Mutational analysis of a nanobody designed against a cartilaginous fish SCP domain-containing protein

The surface covered by the binder is made up mostly of loops. One, rich in serine and threonine, leads into a strand, while another carries prolines and an isoleucine and ends near a helix bearing a phenylalanine. The target is an SCP domain-containing protein from Chondrichthyes, possibly a single domain of it, and the binder is a 119-residue nanobody. All structures and outcomes here are computed predictions, and real binding may differ.

Target sequence: MAVLKSLQTKLTESSTKAHNSYRKIHQAPPLTYNKEITKECQEWANYLAPAGKMEHSTTKNGENIWYKWATDLGEVFGKEAVDAWYNEIKDYNFNEPGFKSETGHFTQLVWKSTTEMGIAYAVHENVAIAVAQYSPAGNITNPSFFEENVLPPATSNTGLIAYW

Starting nanobody: QVQLQESGGGLVQAGGSLRLSCAASGTTDKSFWDGWYRQAPGKQREWVAGILYEGLTRYADFVKGRFTISRDNAKNTVFLQMNSLKPEDTAVYYCNRQLLKGDPDTDPWGKGTQVTVSS

Modelled complex:
Amino acid sequence: MAVLKSLQTKLTESSTKAHNSYRKIHQAPPLTYNKEITKECQEWANYLAPAGKMEHSTTKNGENIWYKWATDLGEVFGKEAVDAWYNEIKDYNFNEPGFKSETGHFTQLVWKSTTEMGIAYAVHENVAIAVAQYSPAGNITNPSFFEENVLPPATSNTGLIAYW
Amino acid sequence: QVQLQESGGGLVQAGGSLRLSCAASGTTDKSFWDGWYRQAPGKQREWVAGILYEGLTRYADFVKGRFTISRDNAKNTVFLQMNSLKPEDTAVYYCNRQLLKGDPDTDPWGKGTQVTVSS
Repeated sequence: MAVLKSLQTKLTESSTKAHNSYRKIHQAPPLTYNKEITKECQEWANYLAPAGKMEHSTTKNGENIWYKWATDLGEVFGKEAVDAWYNEIKDYNFNEPGFKSETGHFTQLVWKSTTEMGIAYAVHENVAIAVAQYSPAGNITNPSFFEENVLPPATSNTGLIAYW
Repeated sequence: QVQLQESGGGLVQAGGSLRLSCAASGTTDKSFWDGWYRQAPGKQREWVAGILYEGLTRYADFVKGRFTISRDNAKNTVFLQMNSLKPEDTAVYYCNRQLLKGDPDTDPWGKGTQVTVSS
């Protein structure tokens, strides 16, 4: 099912804000929202939701996918998917930087060299899908890339509590 | 499945040049990082250079401007132009495609091409 345009805008704005709040914690510049990337995300989300699948598209961009199944989905919030991706930080070892499937959404989300994003949602029956894409793509495993792009939480006087 | 095939290796005198090619076939996924690696006898494989689909490049420090990575997306081919070659550049050179949305343990490697630099 397509999500209404006004709801799509609200979800996209809250999701982008959530990304940039998390990125600030990790000393990563804010991502710029990109409408063309979001269009790709929407097309893919619209495919995945009725198909009931969790699979990546053929995009050149980095890609995070969030899937929720429930007998009662309730209200879908933009921050929920972003929180799920960010919370992988609990399994990330900053003393052993690198890629693991359990932390790959988190590391892409905070990837310092990524500059643009898009994000879109689709709902079909009991399934909600979020698709986010990132340009340039992150998670490059060559020496020093994770160390340079996935910084630990900054020391901050704002009172935020970093999780890991 | 993505398959990679290197070519362009050979024997060259110090100070000379070679151009390596890595032809990829298979899936049309574009979210990848293509890299050149090298392994000399008795040494660990080391990264040389890498490139994204859209052309952003990075190089290992030892390259010091001597090598240039490039790509032709229409031919799904990655190149390594190696200039000012030194005997310590002698190694088997491999290409690898890291699929940035997948498990890196399953990323394809080429079979390698020998580069030998004589003094």

Numbering is sequential along each chain and follows no antibody scheme. At the start, the nanobody's CDR1 runs along target T58 to N61, and CDR2 touches target K60, P136 and F145. CDR3 reaches both loops, while framework residues Y37 and W47 meet target N142. All mutations are in the nanobody. Each variant is built on and compared with the reference, the best design so far.

L56F is expected to make little difference, and the reference stays. In CDR2, L56 rests on target P136, whereas phenylalanine finds no steady partner. Elsewhere, binder E54 settles against target K60, binder R58 forms a salt bridge with target E148, and binder K101 loses its hydrogen bond to the target T59 backbone. These changes may roughly cancel.

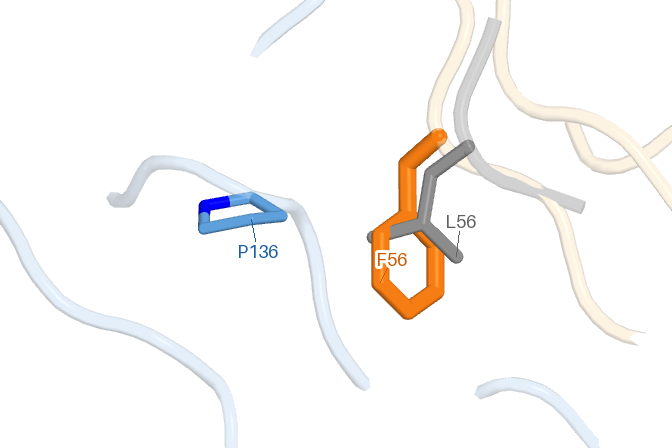
L56F beside target P136, with the old side chain gray, the new one orange and target residues blue. Dashes in these pictures mark polar contacts in a single prediction; only those that persist from model to model count as bonds in the text.

E54D is expected to hurt substantially and is dropped. E54 in CDR2 only grazes target K60, S135 and P136, yet with aspartate the model cannot place the nanobody reliably. The charge is unchanged, so side-chain length or loop shape may matter, although such light contacts do not explain the size of the effect.

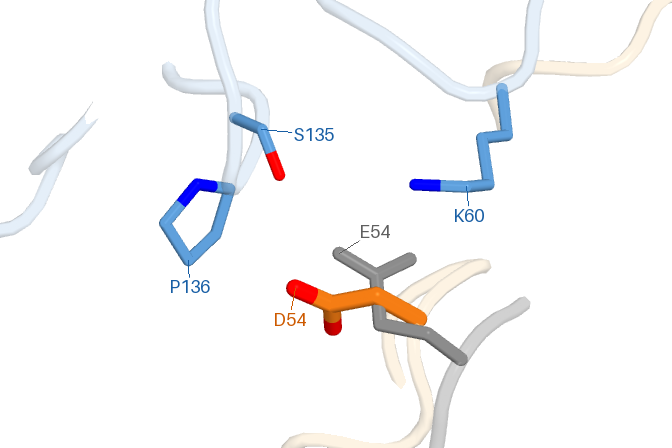
E54D with target K60, S135 and P136.

For T28V+S31Y, the expectation is that the pair hurts badly, and it is set aside. In CDR1, T28 brushes target T58, while S31 lies against target K60 and hydrogen-bonds to the backbone of T59 and N61. No dependable complex emerges. Tyrosine may be too bulky where the two backbones meet, but the mutations are not separated.

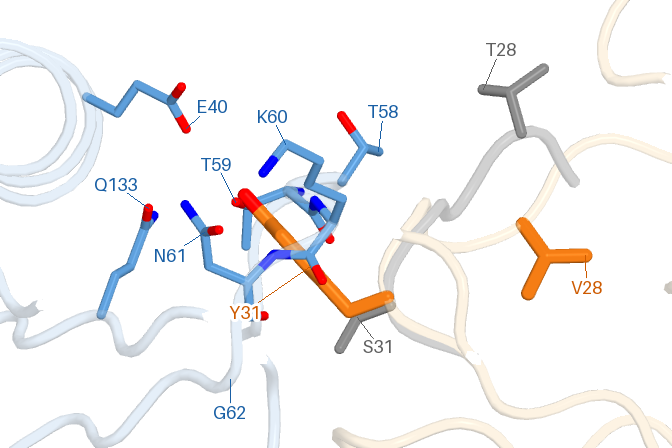
T28V+S31Y with target residues including T58 to G62.

W33I+Y53D is expected to hurt a great deal, leaving the reference in place. W33 in CDR1 covers target I140, N142 and F145 and hydrogen-bonds to N142, and Y53 in CDR2 lies against target K60. The variant removes both aromatic surfaces and has no well-defined position on the target. Either loss could be responsible.

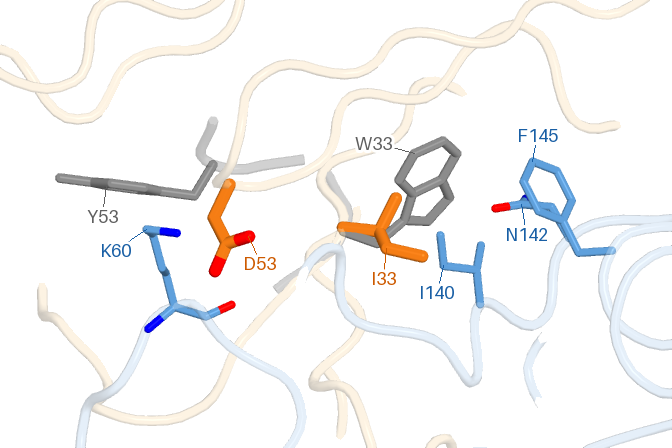
W33I+Y53D with target K60, I140, N142 and F145.

The CDR2 pair L52P+R58I is expected to hurt severely and is not kept. L52 sits at the edge of target P136, A137 and I140, and R58 leans on target F145. With both replaced, the binding mode becomes uncertain. Proline could distort the backbone, or branched isoleucine could fit poorly against F145.

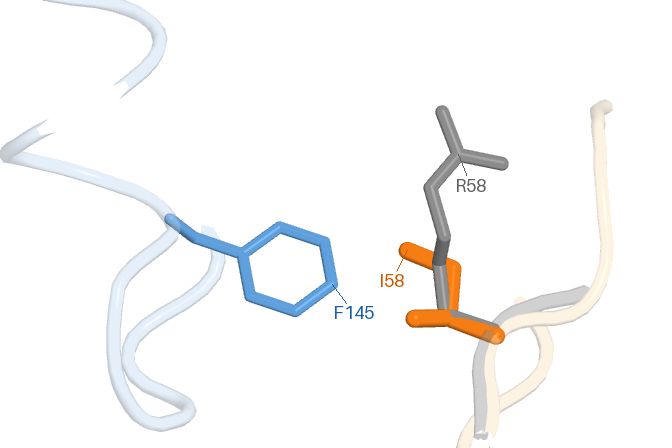
R58I, from the L52P+R58I variant, beside target F145.

Alone, W33S is expected to hurt greatly and is discarded. Serine can form hydrogen bonds but is far too small to span target I140, N142 and F145 as tryptophan does, and the nanobody no longer docks convincingly. This suggests that position 33 needs a broad packing surface.

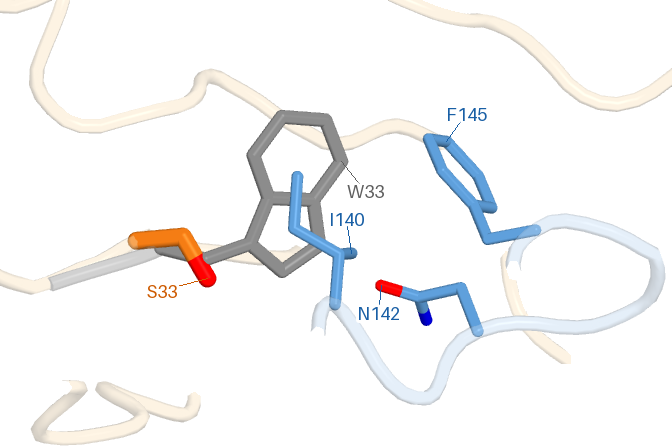
W33S with target I140, N142 and F145.

K101N is expected to help substantially and becomes the reference. In CDR3, lysine contacts target H56, T59 and E63 and hydrogen-bonds to the backbone of S57 and T59. Asparagine instead nestles against target H56, G62 and E63, bonding to the backbone of N61 and E63 while its own backbone bonds to H56. A short amide, able to both donate and accept hydrogen bonds, seems to suit this exposed backbone better than a long, flexible cation, even beside acidic E63.

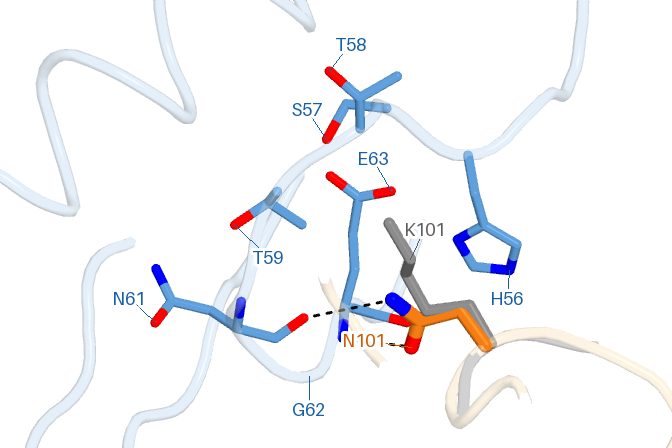
K101N with target H56 to T59 and N61 to E63.

On this background, L52V+P104S is expected to hurt heavily and is dropped. Valine shortens a side chain that only just reaches target P136, A137 and I140, while serine replaces the CDR3 proline that rests on target F99. The resulting complex is poorly defined. Lost packing or a looser CDR3 could each contribute.

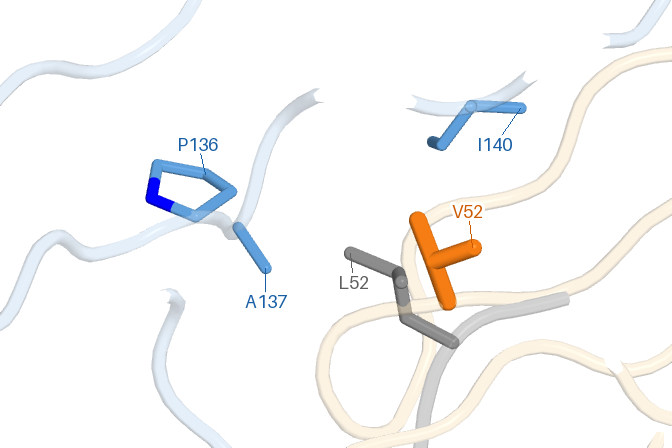
L52V, from the L52V+P104S variant, with target P136, A137 and I140.

With D29N+S31P, the change is expected to hurt markedly, and the reference stands. Binder D29 skims target S57 to T59, while S31 pairs with the target backbone. No trustworthy arrangement is found for the variant. Proline lacks a backbone amide hydrogen and might disrupt that pairing, though a role for D29N cannot be excluded.

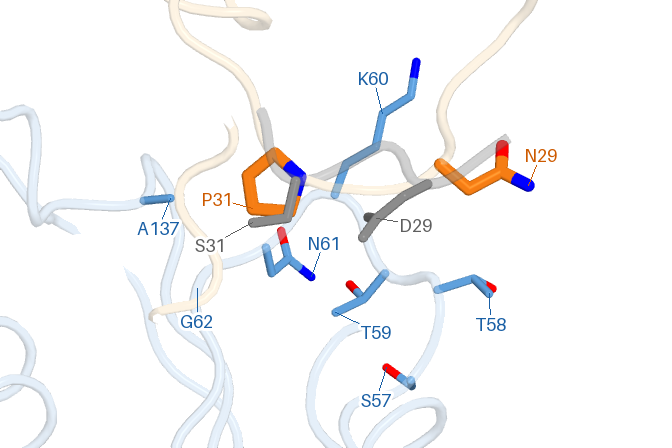
D29N+S31P with target residues including S57 to G62.

Y53W is expected to hurt considerably and is not adopted. Tyrosine lies against target K60, whose long hydrocarbon stem is a good partner for a ring. With tryptophan the placement is unreliable, suggesting that aromatic character alone is insufficient and that ring size or shape matters.

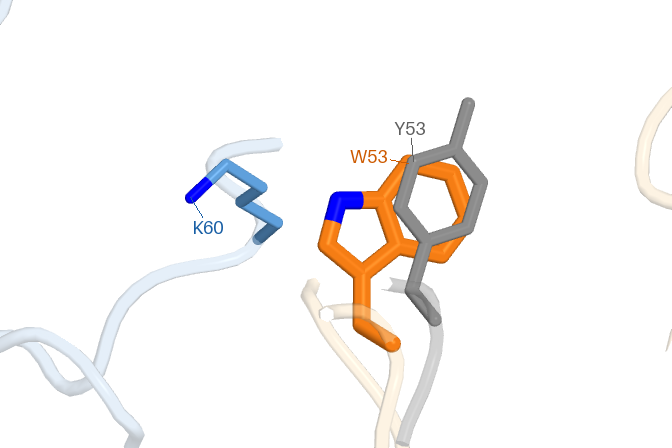
Y53W beside target K60.

L52R, too, is expected to hurt sharply and is discarded. The light contact of leucine with target P136, A137 and I140 gives way to an unresolved binding mode. These residues are nonpolar and offer no counter-charge to arginine, which may also be repelled by nearby target K60.

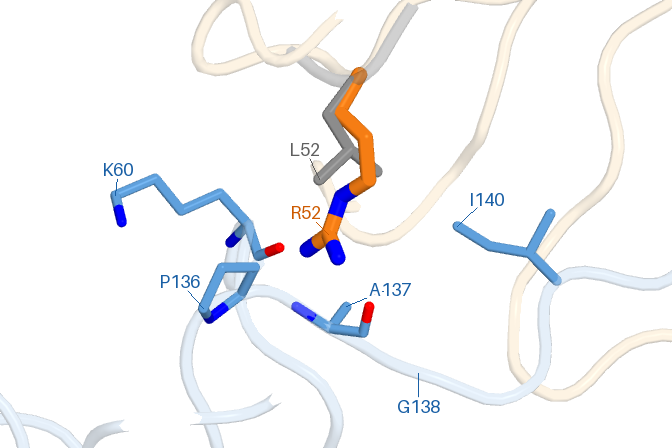
L52R with target K60, P136, A137, G138 and I140.

L52Y is expected to help and is carried forward with K101N. Where leucine hardly reaches, tyrosine fits against target P136, A137 and I140 and hydrogen-bonds to the A137 backbone. Binder L100 also gains contact with target A137, and binder P104 with target T141. An uncharged ring with a polar tip plausibly suits a patch that combines nonpolar side chains with accessible backbone.

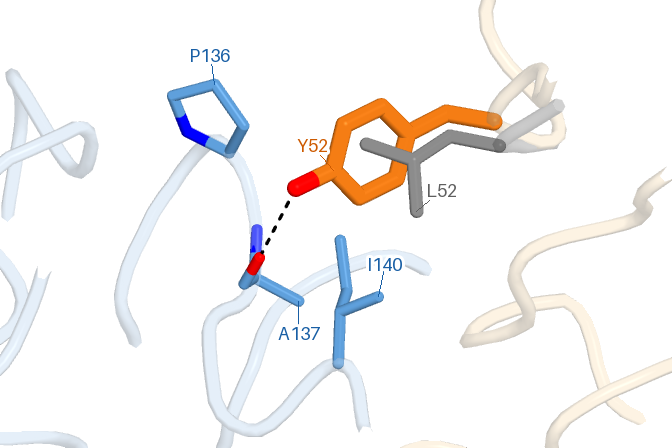
L52Y with target P136, A137 and I140.

L100Y is expected to hurt greatly, so leucine stays. This CDR3 residue sits against target A137 and I140, and with tyrosine the model settles on no credible complex. The space between the two target loops may be too tight for a rigid ring.

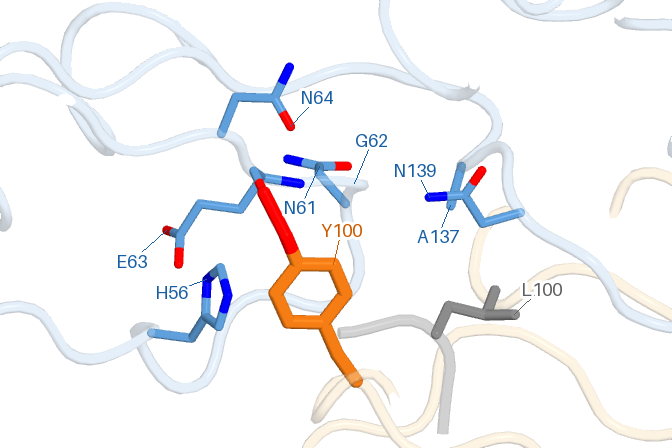
L100Y with target residues including H56, N61 to N64, A137 and N139.

The CDR3 mutation Q98L is expected to hurt badly and is dropped. Q98 touches target T141 and hydrogen-bonds to its backbone and side chain, as well as to N142. Leucine is similar in size but cannot make these side-chain bonds, which may explain why the nanobody loses its defined position.

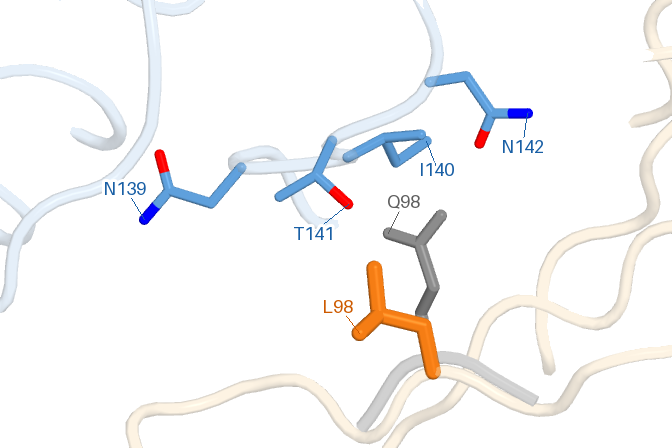
Q98L with target N139 to N142.

L100F is expected to hurt severely, and the reference is unchanged. The fit of leucine against target A137 and I140 again gives way to an uncertain complex. Since phenylalanine lacks tyrosine's hydroxyl, the ring they share is the likelier problem.

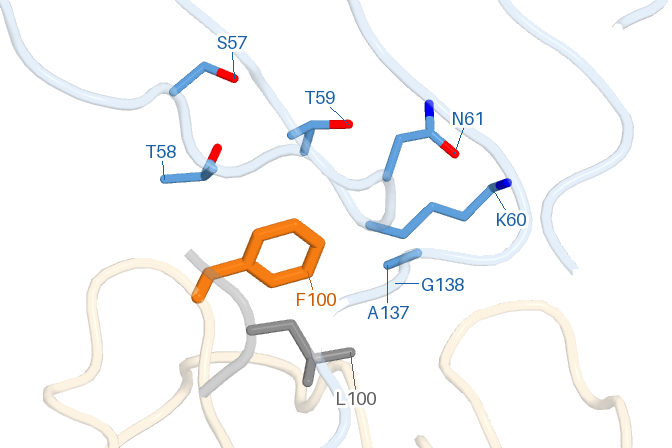
L100F with target S57 to N61, A137 and G138.

Y52Q is expected to hurt, and tyrosine is retained. Glutamine keeps the hydrogen bond to the target A137 backbone but gives up the packing against P136, A137 and I140, and binder P104 loses target T141. Binder W47 gains contact with target P143 and binder E54 forms a salt bridge with target K60, apparently without making up the loss. The advantage of tyrosine therefore seems to depend on its ring.

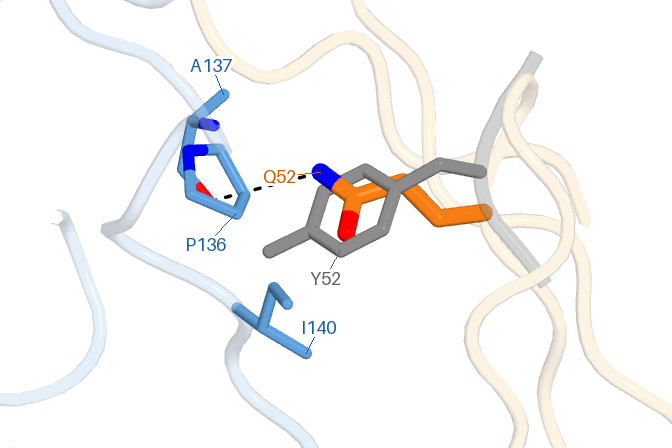
Y52Q with target P136, A137 and I140.

For E54G, the mutation is expected to hurt substantially and is set aside. E54 lies against target K60 in the current reference, and glycine leaves the docking in doubt. Together with E54D, this suggests that a side chain long enough to reach the lysine is useful, although glycine may also loosen CDR2.

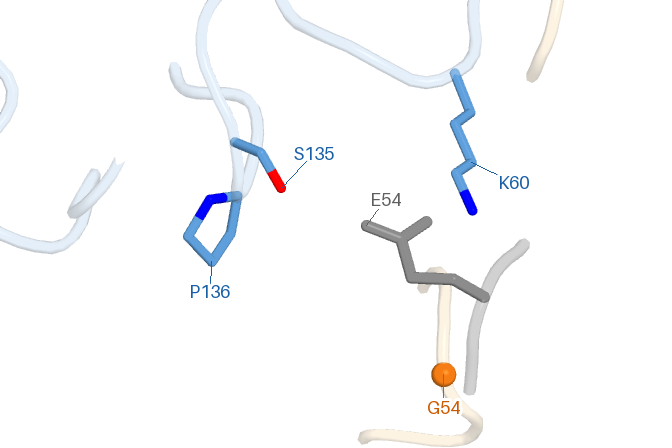
E54G with target K60, S135 and P136.

W33F+R58H is expected to help and becomes the reference. W33 covers target I140 and F145 and hydrogen-bonds to N142, whereas F33 lies against I140 and N142 without that bond. H58 keeps the contact of R58 with target F145 but loses the salt bridge that arginine makes with target E148 in the preceding reference. Binder W47 gains target P143, and binder P104 loses target T141. These contacts do not readily explain the gain, and neither mutation can be credited alone.

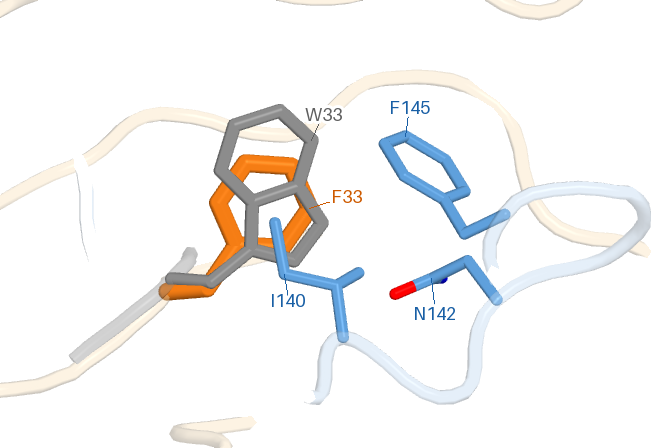
W33F, from the W33F+R58H variant, with target I140, N142 and F145.

The best design overall is W33F+L52Y+R58H+K101N. It has a confidently modelled interface and is expected to be a large improvement on the starting nanobody.

Final nanobody: QVQLQESGGGLVQAGGSLRLSCAASGTTDKSFFDGWYRQAPGKQREWVAGIYYEGLTHYADFVKGRFTISRDNAKNTVFLQMNSLKPEDTAVYYCNRQLLNGDPDTDPWGKGTQVTVSS

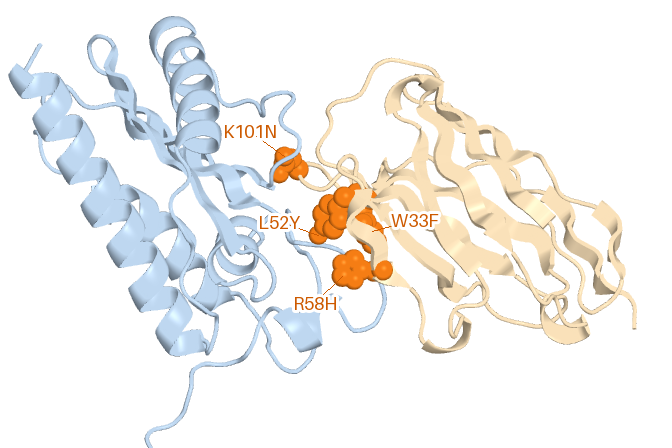
The final complex, with the target pale blue, the nanobody pale orange and side chains that differ from the start as orange spheres.

Along target H56 to E63, the predictions favor a binder that pairs with exposed backbone. Asparagine at binder position 101 gives the largest expected gain. K30 and S31 hold CDR1 against target T59 and K60, and keeping S31 is the cautious choice, although it is only altered alongside other mutations. Around target K60, the preference is for Y53 over tryptophan and for E54 over aspartate or glycine.

Along target P136 to F145, the predictions favor closely fitted packing with selected hydrogen bonds. Binder position 52 does best with tyrosine, position 100 with leucine and position 98 with polar glutamine. Position 33 appears to need an aromatic ring, with phenylalanine favored in combination with H58, while framework Y37 and W47 complete the contact around target N142. The changes to avoid are arginine at 52, tyrosine or phenylalanine at 100, leucine at 98 and serine at 33, each of which is expected to hurt greatly on its own.